Editing an antibody Fv against an S4 domain-containing protein

The target is an S4 domain-containing protein from Gammaproteobacteria: MTQEINLKSEISATHTGLRLDQALAELFPDYSRTRIKEWILDGKVSVDGTVVNKPREKVLESQEIEV

Starting Fv, numbered sequentially along each chain: VH: QVQLQESGPGLVKPSETLSLTCTVSGGSDDDGAYYLGWIRQPPGKGLEWIGSIYYTGKAHYNPSLKSRVTISVDTSKNQFSLKMNSMTAADTAVYYCARSEVLYGSDNPPRGFLAFIYWGQGTLVTVSS VL: QSALTQPPSVSGAPGQRVAISCTGSSANNVNFNRVHWYQQLPRTAPKLLIYGNKNRPSGVPDRFSGSQSGTSASLVITGLQPEDEADYFCQSSGKSRKYKVFGTGTKVTVL

The predicted pose of the binder on its target:
Amino acid sequence: MTQEINLKSEISATHTGLRLDQALAELFPDYSRTRIKEWILDGKVSVDGTVVNKPREKVLESQEIEV
Amino acid sequence: QVQLQESGPGLVKPSETLSLTCTVSGGSDDDGAYYLGWIRQPPGKGLEWIGSIYYTGKAHYNPSLKSRVTISVDTSKNQFSLKMNSMTAADTAVYYCARSEVLYGSDNPPRGFLAFIYWGQGTLVTVSS
Amino acid sequence: QSALTQPPSVSGAPGQRVAISCTGSSANNVNFNRVHWYQQLPRTAPKLLIYGNKNRPSGVPDRFSGSQSGTSASLVITGLQPEDEADYFCQSSGKSRKYKVFGTGTKVTVL
């Protein structure tokens, strides 16, 4: 049985200025940085409803991230 | 260096819609590390944040103004805009566009802070019949 | 109706120390770990003076300092100079509430 992974989080002020891959690793610590980077590159991650495929893009407070 | 310049009418009649544009020039090609915002100041009074927008078009608004405010961005023209409906005399103010960017502190590890670093000169908008 | 209250005015003679408080009207609505301060000289746009409670941008003299304790933040000007006569505003970065709040503002008068 395969469960759909549906991860959602809001960027807090403490994560402002982190790279997207770093922010996701801190928000979802059960997943490796390598796995998270693959999700981003594969277009599986959105920021405020817009797909972001650059792991180094900086995140800002109030943004909503979905995987 | 980043420079911001407001443009638009200085006089608006009651009940009409204010439309302002901010042109952003200079600066570096950063990967999305800023918001563009509108802040107003009634004469002799304090600052009020109206809203901010990310380059992808996602905006956040002051809840007290949200019902009548729209902010939009046109990255191809290096511009973003403010529309505010149903203007009244209470909306008479200097309107600033500003850019908040991430600044890092000296902590270990460094923490990022989003602060309004760049400001336009401001434009007075008077609401009068 | 700002959630951040500042004294309307403070004054001091040249060389003196002045302090400006910034306090939350409701402690649960504002995050005082990320207070910024802006200086507004007469008829000019605000200028960032202090960010993240205590950090100075390049070009801001070290006679300006900031601190935070509980639900209150403070801006201190030591060695007060005539050019420091201005309005000063605190601003919270806000917790998860997606908006920005400026303080009520403080006029600093140099005697």
């Amino acid at each position: 049985m395969t469960q759909e992974i549906n991860l959602k989080s809001e960027i807090s002020a403490t994560h402002t200025g982190l790279r997207l891959d770093q922010a996701l690793a801190e928000l979802f610590p059960d997943y490796s940085r390598t796995r998270i980077k693959e999700w981003i590159l594969d277009g599986k991650v959105s920021v405020d409803g817009t797909v972001v495929n650059k792991p180094r893009e900086k995140v800002l407070e109030s943004q909503e991230i979905e995987v | 260096q980043v420079q911001l310049q407001e443009s638009g009418p200085g006089l608006v009649k009651p009940s009409e819609t204010l439309s302002l544009t901010c042109t952003v020039s200079g600066g570096s090609d950063d990967d999305g590390a800023y918001y563009l915002g509108w802040i107003r100041q009634p004469p002799g009074k304090g600052l009020e944040w109206i809203g901010s927008i990310y380059y992808t078009g996602k905006a956040h608004y002051n809840p007290s103004l949200k019902s009548r405010v729209t902010i939009s961005v046109d990255t191809s023209k290096n511009q973003f805009s403010l529309k505010m409906n149903s203007m009244t005399a209470a909306d008479t103010a200097v309107y600033y566009c500003a850019r908040s960017e991430v600044l890092y502190g000296s902590d270990n590890p460094p923490r990022g802070f989003l602060a309004f670093i760049y400001w336009g000169q401001g434009t007075l908008v008077t609401v009068s019949s | 109706q700002s959630a951040l209250t500042q004294p309307p005015s403070v004054s001091g003679a040249p060389g003196q120390r002045v302090a400006i408080s910034c306090t939350g009207s409701s402690a649960n609505n504002v995050n005082f770990n990320r207070v910024h301060w802006y200086q507004q000289l007469p008829r000019t746009a605000p200028k960032l003076l202090i960010y993240g409670n205590k950090n100075r941008p390049s070009g801001v003299p070290d006679r300006f300092s900031g601190s935070q304790s509980g639900t209150s933040a403070s801006l201190v000007i030591t060695g007060l100079q005539p050019e420091d006569e201005a309005d000063y505003f605190c601003q919270s970065s806000g917790k998860s509430r997606k908006y920005k709040v400026f303080g009520t503002g403080t006029k600093v008068t140099v005697l």

All structures and binding effects here were computed with a model, and none was measured.

The first variant combined heavy-chain Tyr54Met with light-chain Arg34Leu, and predicted binding was weaker than for the starting design. Tyr54 had hydrogen-bonded to target Glu57 and packed against Leu60 and Gln63. Arg34 had lain against target Ala13 and Thr14, bonding to the Ala13 backbone. The variant could not be placed reliably, but neither new side chain can donate those hydrogen bonds, a plausible cost.

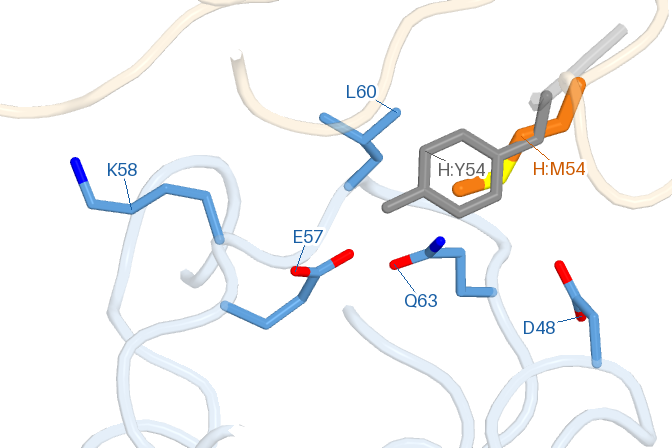
Heavy-chain Tyr54Met near target Glu57, Leu60 and Gln63, with the old side chain gray, the new one orange and target residues blue. The close-ups each come from a single predicted structure, whose polar contacts are dashed; the discussion ignores those that don't recur across predictions.

With heavy-chain Tyr34Ile and Tyr35Phe, computed binding went down sharply. Tyr34 had only grazed target Leu60, while Tyr35 had packed on it and hydrogen-bonded to the Glu61 backbone. Phenylalanine lacks the hydroxyl, and branched isoleucine might have reshaped the loop, but without a dependable pose the cause stayed open.

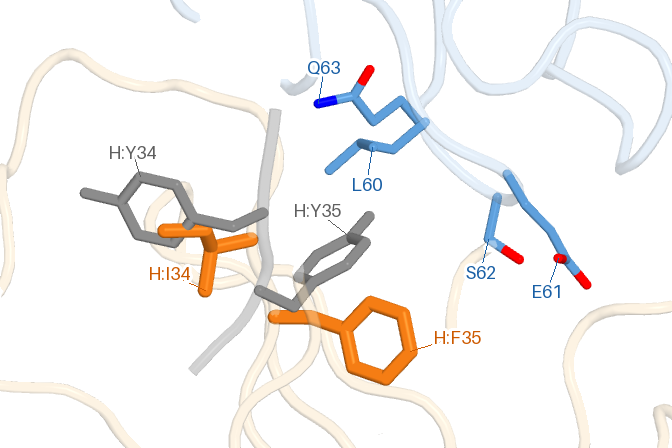
Heavy-chain Tyr34Ile and Tyr35Phe beside target Leu60, Glu61, Ser62 and Gln63.

Heavy-chain His60Met plus Ser100Lys was predicted to weaken binding. His60 had rested against target Ser62, and Ser100 had made no lasting contact. The new binding mode was uncertain. Methionine may be a poor partner for a polar serine, or the long lysine may have disturbed CDR-H3.

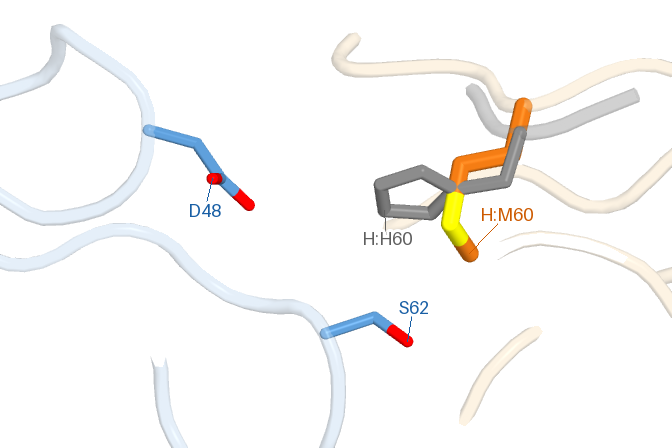
Heavy-chain His60Met with target Asp48 and Ser62.

A variant carrying heavy-chain Thr56Val and Gly112Ser was predicted to bind much more weakly. Thr56 had packed against target Thr50, and Gly112 had just brushed Ala13 and Thr16. No trustworthy complex emerged. Valine keeps threonine's shape without its hydroxyl, while serine restricts a backbone that glycine leaves free, and either could have mattered.

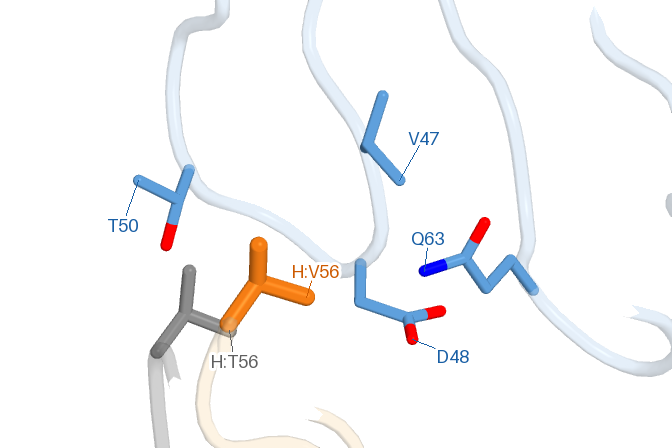
Heavy-chain Thr56Val near target Val47, Asp48, Thr50 and Gln63.

Heavy-chain Thr56Val was then paired with light-chain Arg34Gly, and predicted binding was far weaker. Glycine removed the whole side chain that had reached target Ala13 and Thr14, and valine made the neighbor of target Thr50 nonpolar. The pose was again unresolved. Two losses cast suspicion on Val56, although it was never tried alone.

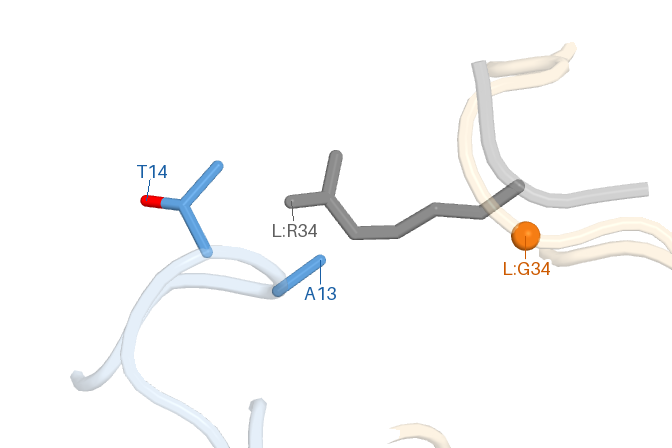
Light-chain Arg34Gly beside target Ala13 and Thr14.

Heavy-chain Leu114Tyr with light-chain Lys100Asn lowered computed binding a great deal. Both original residues had engaged target Glu61, the leucine by packing and the lysine through a salt bridge. The variant had no reliable placement, but asparagine cannot supply that charge, and tyrosine may have been too bulky.

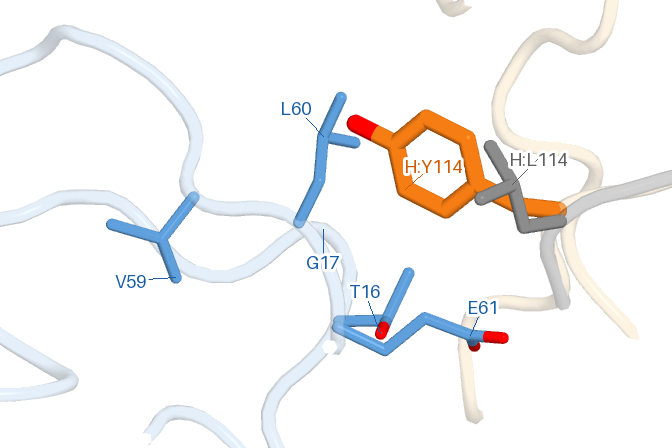
Heavy-chain Leu114Tyr near target Thr16, Leu60 and Glu61, with the variant laid onto the earlier design's pose.

Heavy-chain His60Arg and light-chain Arg97Ser together were predicted to strengthen binding, and this variant became the incumbent. Where histidine had merely packed on target Ser62, arginine hydrogen-bonded to both its side chain and its backbone. Ser97 settled against target Glu61, whereas Arg97 had had no steady partner. Light-chain Lys98 also switched its salt bridge from target Glu64 to Glu10. A long hydrogen-bond donor at heavy-chain 60 would fit both this result and the methionine one, though the serine may share the credit.

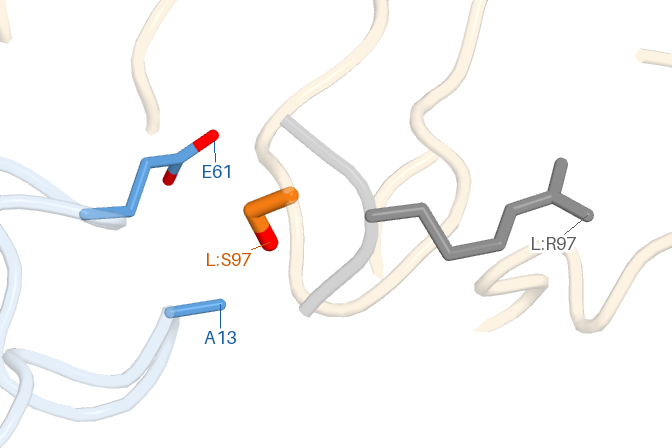
Light-chain Arg97Ser with target Ala13 and Glu61, the old binder laid onto the new pose.

On that background came heavy-chain Ala33Gly and Pro110Gly. Computed binding went up, and both were carried forward. Position 33 went from packing on target Lys58 to barely reaching it and Leu60. Gly110 formed a backbone-to-backbone hydrogen bond with target Leu18, where proline had made no stable contact. Glycine has the amide hydrogen and flexibility that proline lacks, which probably helped CDR-H3 lie along the target.

Other heavy-chain contacts shifted too. Arg111 gained a hydrogen bond to the target Thr14 backbone, the Asp30 backbone bonded to target Lys54, and Tyr55 packed on target Glu57. In exchange, Tyr54 and Tyr104 lost hydrogen bonds to target Gln63 and Lys58 respectively, and Val102 left target Thr16.

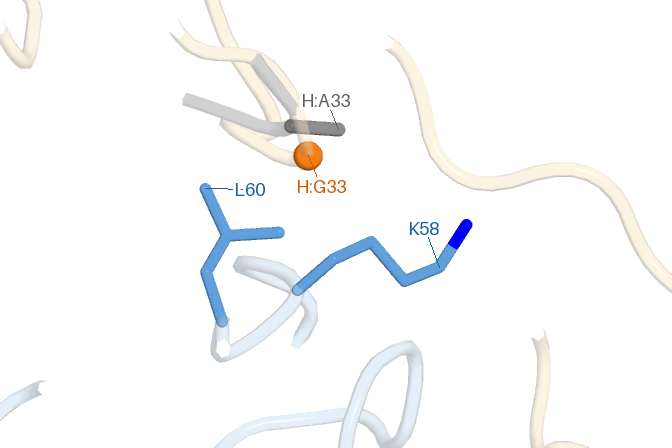
Heavy-chain Ala33Gly next to target Lys58 and Leu60.

Heavy-chain Gly33Asp with Arg111Lys was predicted to bind far more weakly than the incumbent. Lys111 kept arginine's packing on target Leu18 and its salt bridge with Glu26, but lost the bond to the Thr14 backbone. Asp33, like glycine, hardly touched the target, yet heavy-chain Asp30 and Asp31 lost their backbone bonds to target Lys54 and Lys58. Some contacts returned elsewhere, including heavy-chain Tyr104's bond to target Lys58. Charge alone apparently was not enough at 111, or the aspartate displaced CDR-H1, or both.

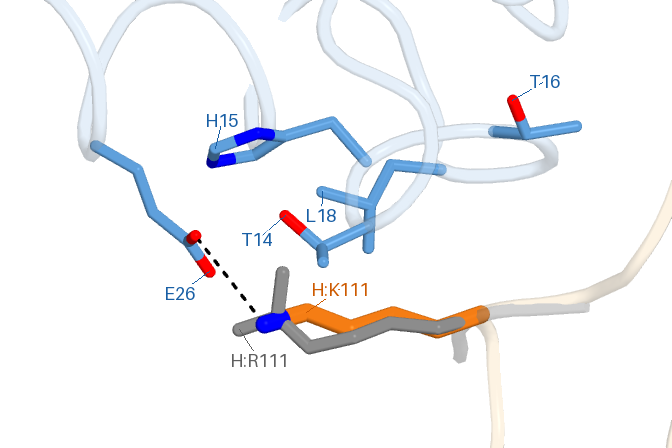
Heavy-chain Arg111Lys among target Thr14, Thr16, Leu18 and Glu26.

Predicted binding was essentially unchanged by heavy-chain Leu114Ile and light-chain Ser97Ala, so the incumbent stayed. Isoleucine packed on target Leu60 instead of Glu61, and alanine met Glu61 as serine had. Heavy-chain Arg60 gained a salt bridge with target Asp48, while heavy-chain Tyr35 lost its bond to the Glu61 backbone, among other trades. Position 114 seemed to accept a similarly sized aliphatic residue, and 97 did not appear to need serine's hydroxyl.

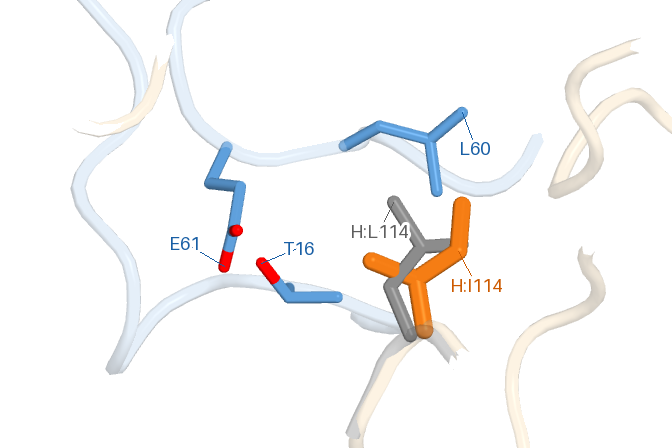
Heavy-chain Leu114Ile with target Thr16, Leu60 and Glu61.

Heavy-chain Asp30Tyr and Tyr35Phe left computed binding about level and were not kept. Position 30 still bonded to target Lys54 through its backbone, which needs no particular side chain. Phe35 retained the packing on target Leu60 but lost the Glu61 hydrogen bond, and heavy-chain Arg60 picked up target Asp48. The hydroxyl therefore looked dispensable here, hinting that Tyr34Ile, or the different background, explained the earlier drop with Phe35.

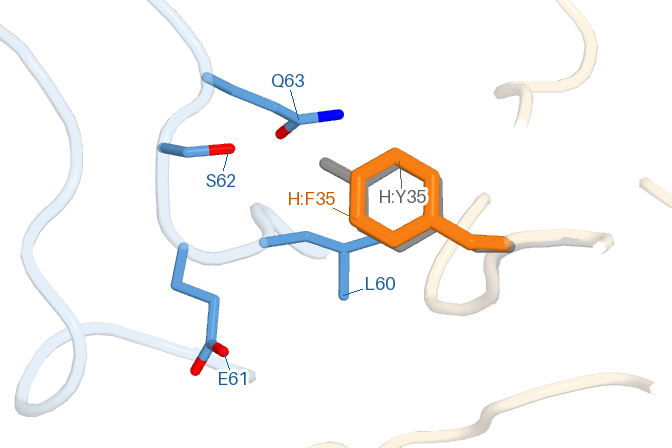
Heavy-chain Tyr35Phe beside target Leu60, Glu61, Ser62 and Gln63.

For heavy-chain Tyr34Pro plus Gly112Glu, predicted binding was much weaker. Tyr34 had only skimmed target Leu60, but in the incumbent Gly112 made a backbone-to-backbone hydrogen bond with target Thr16. No convincing pose was found. A glutamate might crowd that close approach, and proline could have distorted CDR-H1.

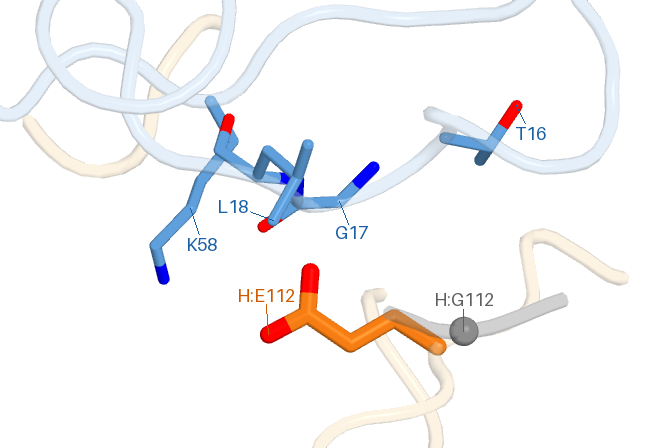
Heavy-chain Gly112Glu near target Thr16, Gly17 and Leu18, with the variant laid onto the earlier design's pose.

The variant with light-chain Gly94Asp and Ser97Tyr was predicted to bind more tightly and replaced the incumbent. Tyr97 packed against both target Ala13 and Glu61, where serine had reached only Glu61. Position 94 had no steady contact before or after. Heavy-chain Gly33 gained a backbone bond with target Lys58, while heavy-chain Tyr35 lost its Glu61 bond and Tyr54 its packing on Gln63. The ring's broader coverage is the likelier explanation, though an indirect effect of Asp94 cannot be excluded.

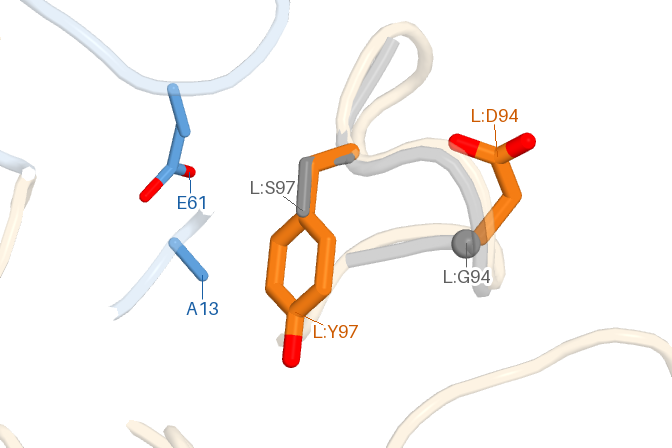
Light-chain Ser97Tyr and Gly94Asp, with target Ala13 and Glu61.

Heavy-chain Gly33Thr and Gly112Leu were predicted to weaken binding severely. The glycines had paired backbone to backbone with target Lys58 and Thr16 respectively, and the variant could not be positioned with confidence. Every replacement of either glycine had come with a large predicted loss, always alongside another edit, suggesting little room for side chains at these spots.

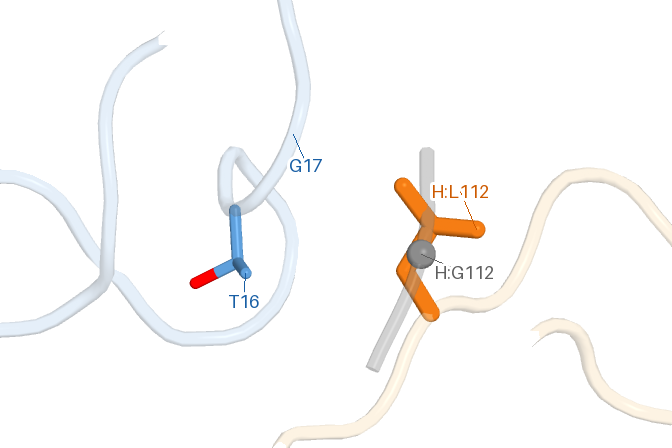
Heavy-chain Gly112Leu beside target Thr16 and Gly17.

Heavy-chain Asp29Ile with Tyr34Gln made little difference to computed binding, and the incumbent stood. Position 29 still had no steady target contact, and glutamine grazed target Leu60 as tyrosine had. Heavy-chain Asp30 and Asp31 lost their backbone bonds without evident cost, so those bonds may be minor. Position 34 did not seem to need a ring, and any harm from isoleucine or proline there may have come from their backbone constraints.

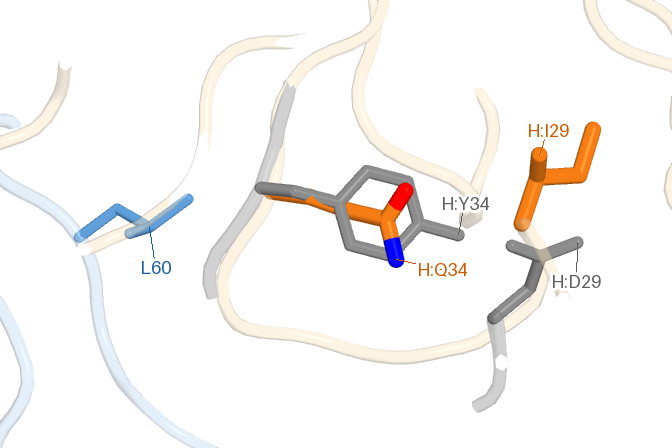
Heavy-chain Tyr34Gln and Asp29Ile, with target Leu60.

The best design overall carried heavy-chain Ala33Gly, His60Arg and Pro110Gly, plus light-chain Gly94Asp and Arg97Tyr (by way of serine). It had a confidently modelled interface and was predicted to bind far more tightly than the start.

Its sequence: VH: QVQLQESGPGLVKPSETLSLTCTVSGGSDDDGGYYLGWIRQPPGKGLEWIGSIYYTGKARYNPSLKSRVTISVDTSKNQFSLKMNSMTAADTAVYYCARSEVLYGSDNPGRGFLAFIYWGQGTLVTVSS VL: QSALTQPPSVSGAPGQRVAISCTGSSANNVNFNRVHWYQQLPRTAPKLLIYGNKNRPSGVPDRFSGSQSGTSASLVITGLQPEDEADYFCQSSDKSYKYKVFGTGTKVTVL

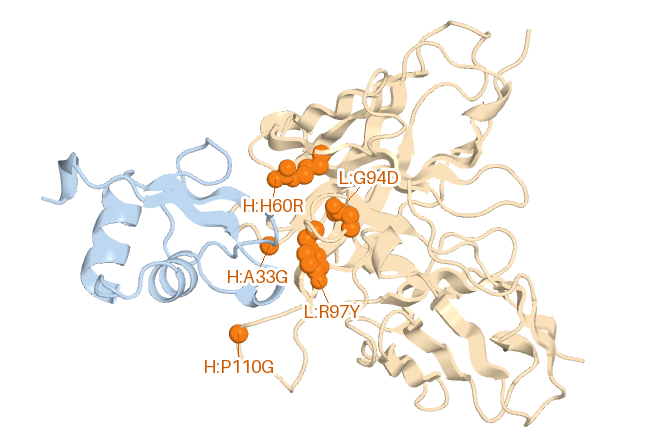
The final complex, with the target pale blue, the binder pale orange and side chains that differ from the start as orange spheres.

For this target, the predictions favor close backbone pairing. Glycines at heavy-chain 110, 112 and 33 met target Leu18, Thr16 and Lys58 respectively. They also favor arginines for reaching the target's backbone: heavy-chain 60 to Ser62, light-chain 34 to Ala13, and heavy-chain 111 to Thr14, with a salt bridge to Glu26.

Around target Leu60 and Glu61, the predictions favor an aromatic ring at heavy-chain 35, leucine or isoleucine at heavy-chain 114, tyrosine at light-chain 97 and lysine at light-chain 100. Heavy-chain Tyr54 and Tyr55 supplied hydrogen bonds to target Glu57, and Tyr104 covered target Gly17 and Lys58. Since all edits came in pairs, these assignments remain inferences. The changes to avoid appear to be side chains at heavy-chain 33 or 112, valine at 56, isoleucine or proline at 34, extra bulk at 114, and stripping donors or charge from the residues facing target Ala13, Glu57, Glu61 and Ser62.